Varying an antibody Fv against a bacterial DUF3768 domain-containing protein

The starting design was an antibody Fv seated on a largely helical patch of its target, a bacterial DUF3768 domain-containing protein. All structures and binding effects described here were computed, not measured.

Target: MTSPTPPSSLSRLAEQNDAFRKGLPDSPALKGQRVHTRGVDAFGLEIVLDIWARVRRFDQFTDGNDPHGEHDFGSFVHPVAGKIFWKIDYYDRDYHMGSDDPCDPDQTRRVLTVLLAEEY

Starting design: VH: QVQLVQSGAEVKKPGSSVKVSCKASGGTFSDKFIHWVRQAPGQGLEWMGIIAHSIAFTYYNQRFKGRVTITADESTSTAYMELSSLRSEDTAVYYCARMHNGDKSPLLLSVWGQGTLVTVSS VL: DIVMTQTPLSLSVTPGQPASISCRSSQSLLYFDGSYRLHWYLQKPGQSPQLLIYEASNRFSGVPDRFSGSGSGTDFTLKISRVEAEDVGVYYCMQNVLTPFTFGQGTKLEIK

Predicted complex (target, then binder):
């Protein structure tokens, strides 16, 4: 017997991660932080803003880069900054330990991190 | 021509919070970035942060991290800056600023609000 | 943070005479597109700051041609070829190459 809800749980998680990454105003229940590394910051705010816009619109998920369908990682090449990674990590409310149920927005705090590939 | 009109002067007690508004008129709001800059009496200009509402992005001067929150309401074309845990040294004129409609860089501060005096005294 | 240092901090100028204000940054303001992200503002008495010069040398729309900017790297200059009474106020240099964006201390210009 296959798991009763693995596709729907993955679909919900992917939708939550997409909403958090895109900063959609109608998803206020998704709590967390959106940060970038000092390496990204060094390019200056104009380039940082363009990098974040590209992270927001990212949609090229493949089995190779998203094998579990969570939409919690991606990469692209920025014309000025080079290869960029972004990732979402799931924490408890205090950012001390991993979330026990990433699909539960009340107990989960997401950290979206944007970084240079060489910083990974 | 875009104009930025700010809320009126406020007098606050130490430890309280203030929220200053900045309403844009005469141009689009959602595609434009709003900066906040303050100036203590007789002092220079200090950049506080920016909101890029269209990409859900804020960036704060680390000097104010934990005390400043910048938000926006697209439906009213209004940005807000809230400063908490006020101290006497937060007495300043607070400005919002953005690019002009014809500017090529969103980070140019070519249009300024009239300023909002916030006085923090017991 | 990039420290912006202006000299002098105060100027008193006879009308019709030139004025020059220096701005030095603690690191290069060169941007990836080859421009210098150094800007000059004037704050007239009782007013908000207004942009004069952007990217080191470009006059903003409506700024008289007696204002000019120059410089590269870490050293920048604002010049007023002939000072007029309307030029009184405080001049600030500002960088927006790296956050936090920072201003010089200001140079107060007065008429003798």
């Amino acid at each position: 017997m296959t798991s009763p809800t693995p596709p729907s749980s993955l679909s919900r998680l992917a939708e939550q991660n997409d909403a958090f990454r895109k900063g959609l105003p109608d998803s206020p229940a998704l709590k967390g932080q959106r940060v970038h590394t000092r390496g990204v910051d060094a390019f200056g705010l104009e380039i940082v803003l363009d990098i974040w816009a590209r992270v927001r619109r990212f949609d090229q998920f493949t089995d190779g880069n998203d094998p579990h369908g969570e939409h919690d990682f991606g990469s692209f090449v920025h014309p000025v900054a080079g290869k960029i990674f972004w990732k979402i990590d799931y924490y408890d409310r205090d950012y001390h330990m991993g979330s026990d149920d990433p699909c539960d927005p009340d107990q989960t705090r997401r950290v979206l991190t944007v970084l240079l590939a060489e910083e990974y | 021509q875009v104009q930025l009109v700010q809320s009126g002067a406020e007098v606050k007690k130490p430890g309280s919070s203030v929220k200053v508004s900045c309403k844009a008129s005469g141009g689009t709001f959602s595609d434009k970035f709003i900066h906040w800059v303050r100036q203590a009496p007789g002092q220079g200009l200090e950049w506080m942060g920016i909101i890029a509402h269209s990409i859900a992005f804020t960036y704060y001067n680390q000097r104010f991290k934990g005390r400043v929150t910048i938000t926006a309401d697209e439906s009213t074309s209004t940005a807000y800056m809230e400063l908490s845990s006020l101290r006497s040294e937060d007495t300043a004129v607070y400005y919002c600023a953005r690019m002009h409609n014809g500017d090529k860089s969103p980070l140019l501060l070519s249009v300024w609000g009239q300023g909002t005096l916030v006085t923090v005294s017991s | 943070d990039i420290v912006m240092t202006q000299t002098p901090l105060s100027l008193s100028v006879t009308p019709g005479q030139p004025a020059s204000i220096s701005c030095r940054s603690s690191q290069s303001l060169l941007y990836f597109d080859g421009s210098y992200r150094l800007h000059w503002y004037l704050q007239k008495p009782g007013q908000s700051p207004q942009l004069l010069i952007y990217e080191a040398s470009n006059r903003f729309s409506g700024v008289p041609d007696r204002f000019s900017g120059s410089g590269s790297g870490t050293d920048f200059t604002l010049k007023i070829s002939r000072v007029e009474a309307e030029d009184v106020g405080v001049y600030y240099c500002m960088q927006n190459v790296l956050t936090p964006f920072t201003f010089g201390q200001g140079t107060k210009l007065e008429i003798k």

Numbering runs sequentially along each chain, and binder residues are marked VH or VL. In CDR-H2, VH F57 lay against target H36, L45, V48, L49 and W52, while VH Y59 hydrogen-bonded to target D41. VH I50, VH L107, VL T99 and VL F101 gathered around target L45. In CDR-L1, VL Y31 and VL F32 met target I47, and VL R37 formed a salt bridge with target E46. This design was the first incumbent, the best so far, on which variants were built and against which they were judged.

With VH Y59L + VH P106N introduced, the prediction for binding was no change. Leucine gave up the hydrogen bond and only grazed target H36, D41 and L45, so that bond appeared dispensable here. VH 106 had no lasting contact either way.

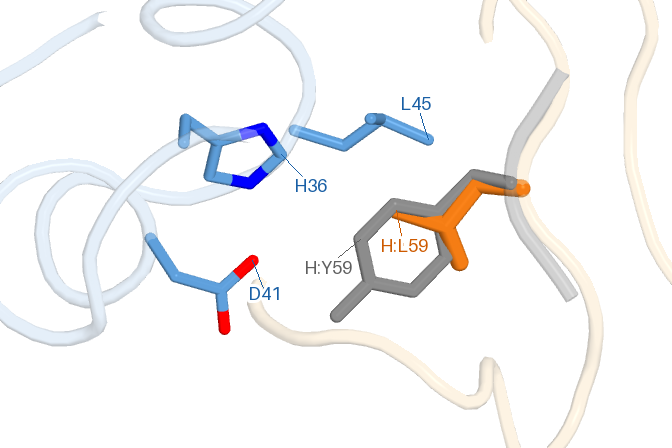
VH Y59L beside target H36, D41 and L45, with the old side chain gray, the new one orange and target residues blue. In every panel, a dashed line is a polar contact in that particular model; some don't hold up in repeat predictions, and the text doesn't count them.

When VH S54E + VH I55W went into the incumbent, predicted binding declined. VH S54 had brushed target R56, and VH I55 had rested on target L49 and A53. Tryptophan may have been too bulky there, but the variant could not be placed reliably.

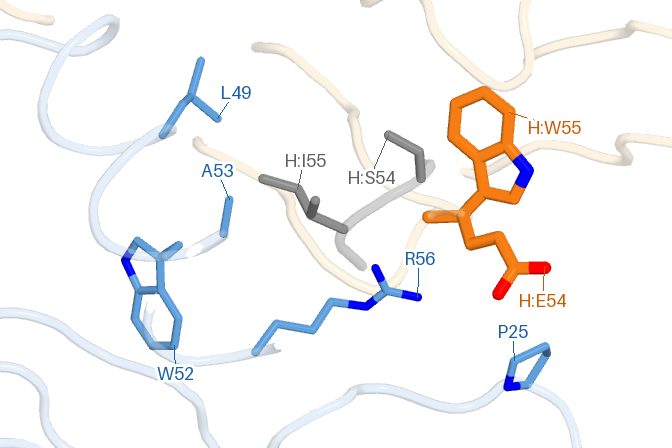
VH I55W + VH S54E, overlaid on the earlier pose, with target P25, L49, W52, A53 and R56.

The VH A56D + VH Y59T + VL R37Y + VL T99V variant was expected to bind far less tightly than the incumbent. No trustworthy pose emerged. Losing the charge paired with target E46 was a plausible cause, though side chains facing target G23, D41 and L45 changed too.

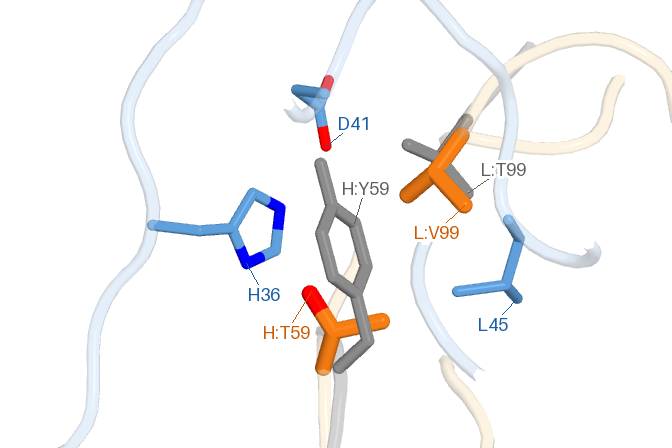
VH Y59T + VL T99V, overlaid on the earlier pose, with target H36, D41 and L45.

For VH A56T + VL Y31L, the computed consequence was a loss. VH A56 had touched target G23, while VL Y31 had covered target E46 and I47 and hydrogen-bonded to the latter's backbone. With the new pose uncertain, neither swap could be singled out.

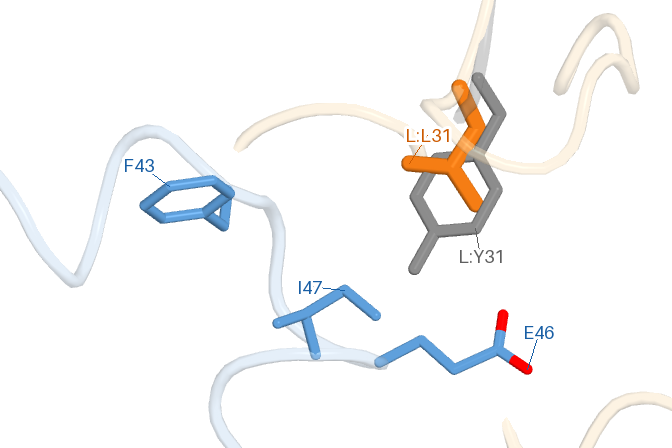
VL Y31L, overlaid on the earlier pose, with target F43, E46 and I47.

Next came VH S54Q + VL F101Y, and the predicted verdict was a loss. One swap lengthened a side chain near target R56, and the other added a hydroxyl to a ring against hydrophobic target L45. No dependable pose showed which mattered.

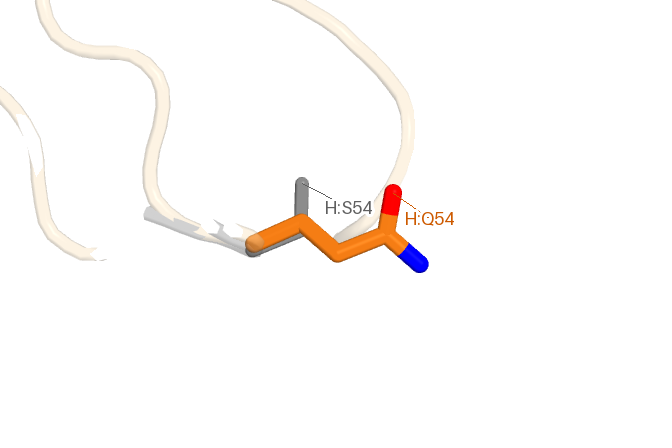
VH S54Q, with no target residue near enough to draw.

With VH Y59K + VL Y31H, the forecast was weaker binding. Lysine made a salt bridge with target D41, but histidine only skimmed target E46 and I47. VH I55 also left target A53, and VH A56 left target G23. The new charge pair apparently could not repay the lost packing.

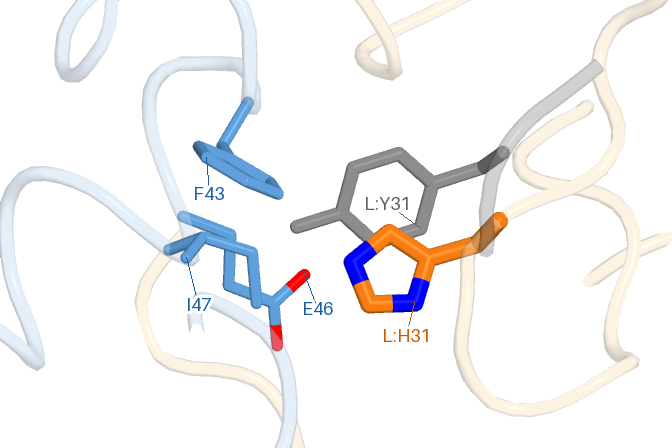
VL Y31H beside target F43, E46 and I47.

When VH I55L + VH P106K was introduced, predicted binding improved, making this the incumbent. Leucine kept target A53 but released L49, the lysine found no steady partner, and framework residue VH W47 now reached target L45. Better enclosure of that leucine may have helped, though neither swap was tested alone.

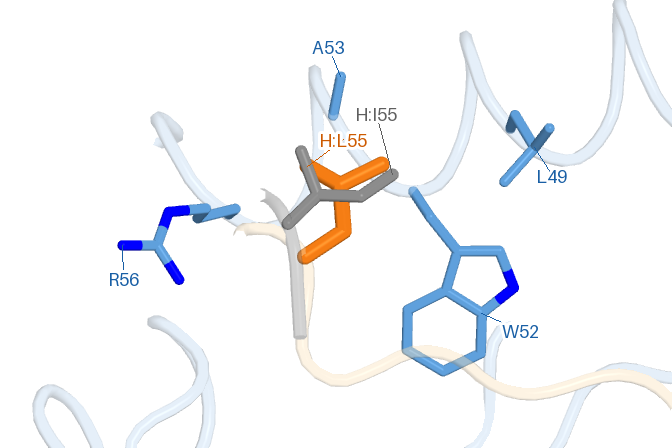
VH I55L beside target L49, W52, A53 and R56.

The VH S54D + VL Y31P variant was predicted to bind about as well as the incumbent, which stayed. VH 54 kept a backbone hydrogen bond with target R56, and aspartate added no salt bridge. Proline gave up target E46 and I47, suggesting that the ring at VL 31 was not essential.

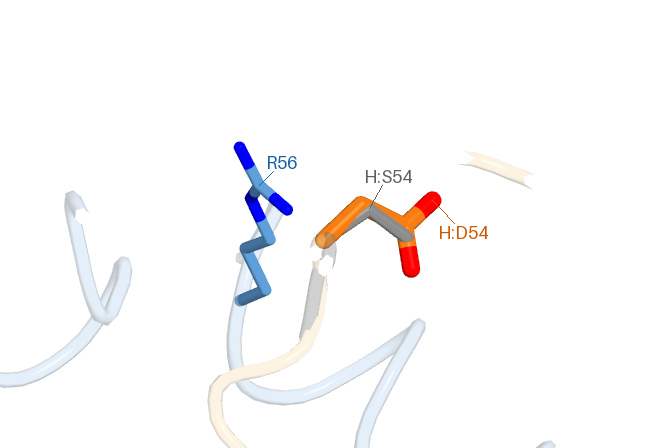
VH S54D beside target R56.

The modelled consequence of VH Y59G + VL F101E was a loss. Glycine abandoned target D41 and L45, glutamate scarcely reached the latter, and VL T99 lost hold of it too. Uncovering a hydrophobic side chain and setting a charge nearby probably both cost something.

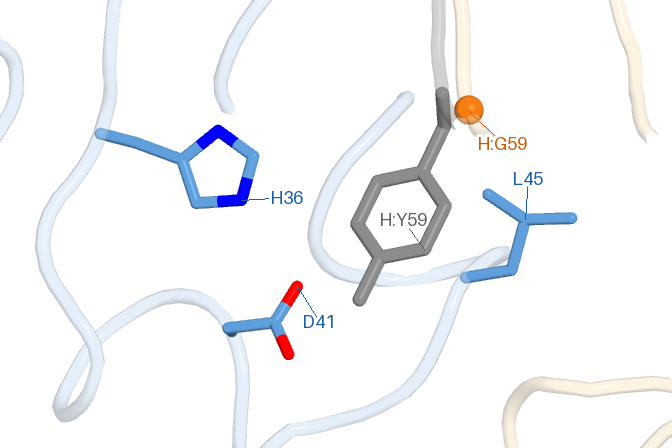
VH Y59G beside target H36, D41 and L45.

For VH F33P + VL F32Y, the computed verdict was a gain, and both swaps were carried forward. Proline dropped the contact with target L49, while tyrosine held target I47 and V80 but no longer F43. These thinner contacts did not explain the improvement.

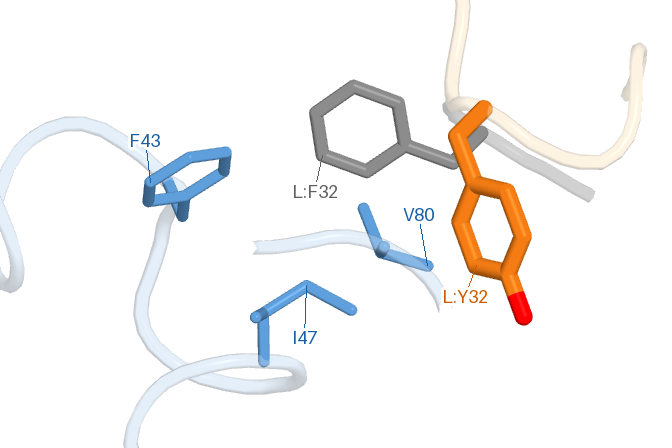
VL F32Y beside target F43, I47 and V80.

With VH Y59G + VL R37G in place, predicted binding was impaired. The swaps erased the packing on target H36, D41 and L45, the hydrogen bond to D41 and the salt bridge to E46. VL Y31 also slipped off target I47. Glycine, lacking a side chain, offered no replacement.

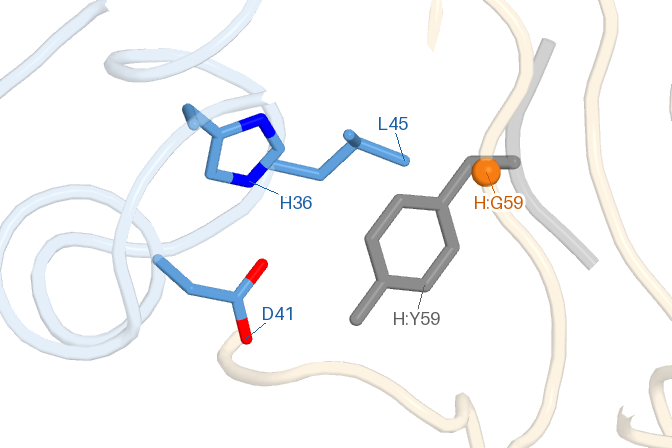
VH Y59G with target H36, D41 and L45.

When VH H53Q + VL Y31F was tried, predicted binding held steady and the incumbent remained. VH 53 had no stable contact before or after. Phenylalanine covered target E46 and I47 as tyrosine had, so the hydroxyl seemed to add little.

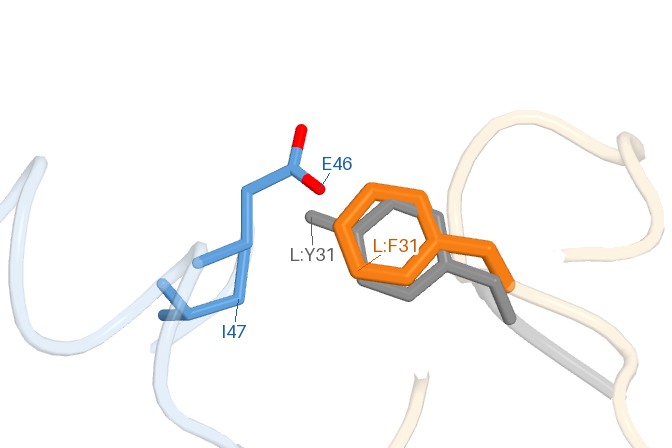
VL Y31F beside target E46 and I47.

The VH L55V + VH F57M + VL Y32W + VL L98N variant was expected to bind far more weakly than the incumbent. The pose shifted: valine lost target A53, methionine lost L49 and W52, tryptophan lost I47, and asparagine lost a faint touch on A42 and G44. VH Y59 and VL T99 shed packing as well, suggesting a poorer fit across both chains.

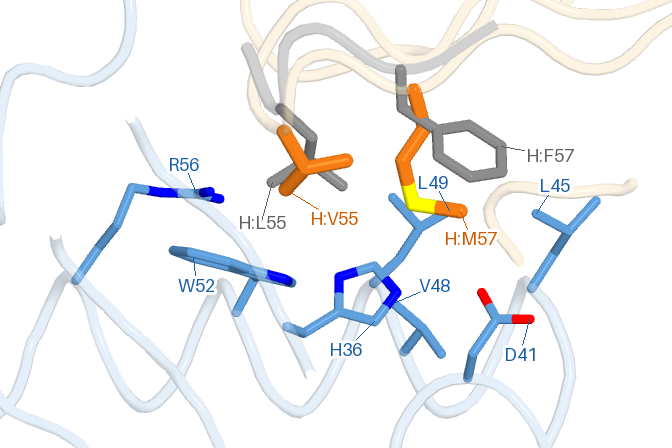
VH F57M + VH L55V, with the old binder overlaid on the new pose, near target H36, L45, V48, L49 and W52.

VH T58I + VH H100G + VH G102S + VL Y31F made no real difference to modelled binding and was not kept. None of the three VH positions engaged the target, and phenylalanine again preserved the tyrosine's packing. VH Y59 left target L45 without evident cost.

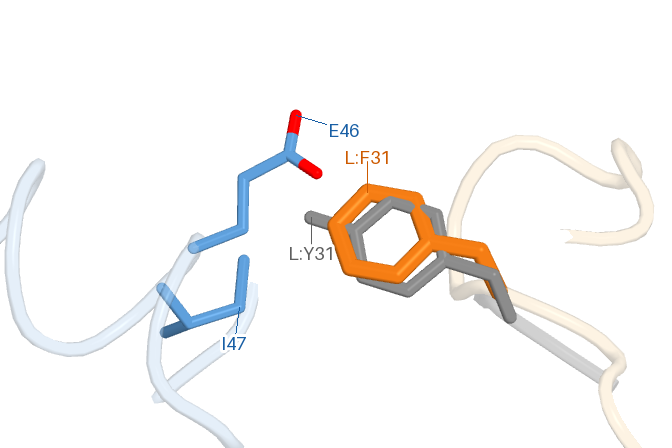
VL Y31F with target E46 and I47.

On VH F57V + VL Y32A, the predicted verdict was a loss. Valine retained target L49 and W52 but not H36, L45 or V48, and alanine lost target I47 and hardly reached V80. New contacts, VH H53 with target D26 and VH E74 with target L24, apparently could not replace two aromatic rings.

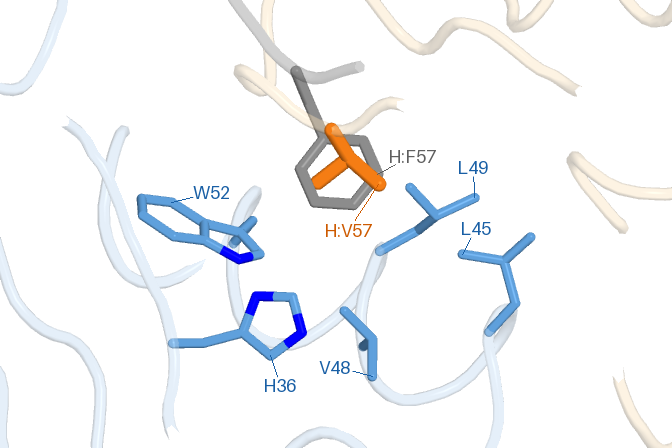
VH F57V beside target H36, L45, V48, L49 and W52.

With VH L55V + VL Y32E, the prediction was a large impairment. Valine lost target L49, glutamate kept target V80 but lost I47, and VH Y59 came off target L45. A carboxylate probably suited that hydrophobic patch poorly, although the shorter valine may have shared the blame.

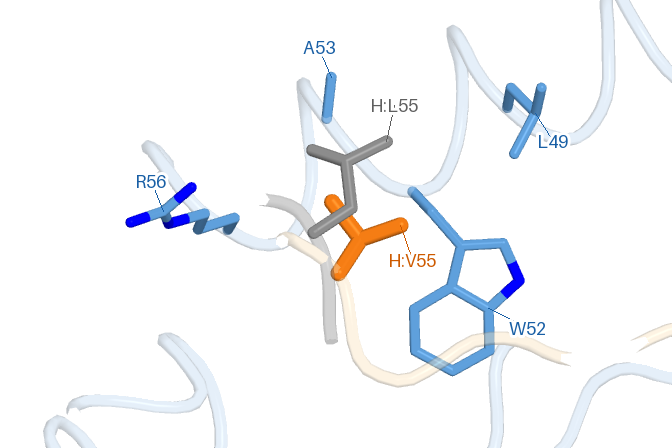
VH L55V beside target L49, W52, A53 and R56.

When VH N101D + VH G102D + VL Y31F + VL F101P was introduced, predicted binding improved, and all four swaps were kept. Neither aspartate made steady contact, and phenylalanine stayed on target E46 and I47. Proline withdrew from target L45, while VL T99 traded packing on that residue for a hydrogen bond to its backbone. VH L55 lost target L49. Proline may have reshaped CDR-L3 to allow the new bond, but no variant isolated it.

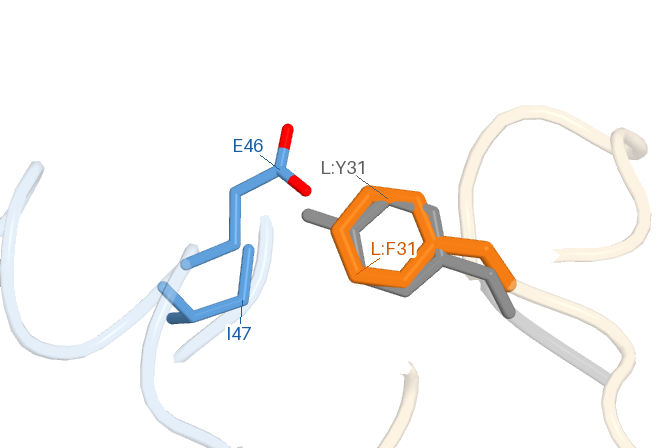
VL Y31F near target E46 and I47.

That variant was the best overall, predicted to bind far better than the start. It carried VH F33P + I55L + N101D + G102D + P106K and VL Y31F + F32Y + F101P.

Final design: VH: QVQLVQSGAEVKKPGSSVKVSCKASGGTFSDKPIHWVRQAPGQGLEWMGIIAHSLAFTYYNQRFKGRVTITADESTSTAYMELSSLRSEDTAVYYCARMHDDDKSKLLLSVWGQGTLVTVSS VL: DIVMTQTPLSLSVTPGQPASISCRSSQSLLFYDGSYRLHWYLQKPGQSPQLLIYEASNRFSGVPDRFSGSGSGTDFTLKISRVEAEDVGVYYCMQNVLTPPTFGQGTKLEIK

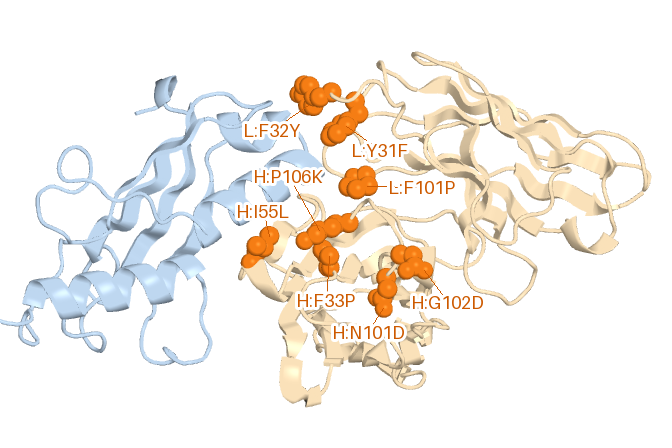
The whole final complex, with the target pale blue, the binder pale orange and side chains that differ from the start as orange spheres.

The predictions favored hydrophobic cover over the target's helical patch, supported by a few polar links. Target L45 was central, enclosed by VH W47, I50, F57, Y59 and L107, with VL T99 bonded to its backbone. Since swaps always came in groups, the preferences at single positions remain inferences.

On VH, the favored side chains were phenylalanine at 57, spanning target H36 to W52, leucine at 55 against target A53, and tyrosine at 59 beside target D41, with leucine tolerated there. On VL, they were tyrosine or phenylalanine at 32 over target I47 and V80, and arginine at 37 opposite target E46. VL 31 needed no hydroxyl and VL 101 no aromatic ring.

The predictions argued against variants that shrank VH 57, put valine or tryptophan at VH 55, stripped VH 59 to glycine, removed the arginine at VL 37, pulled VL 32 off target I47, or set glutamate against the hydrophobic surface at VL 32 or VL 101.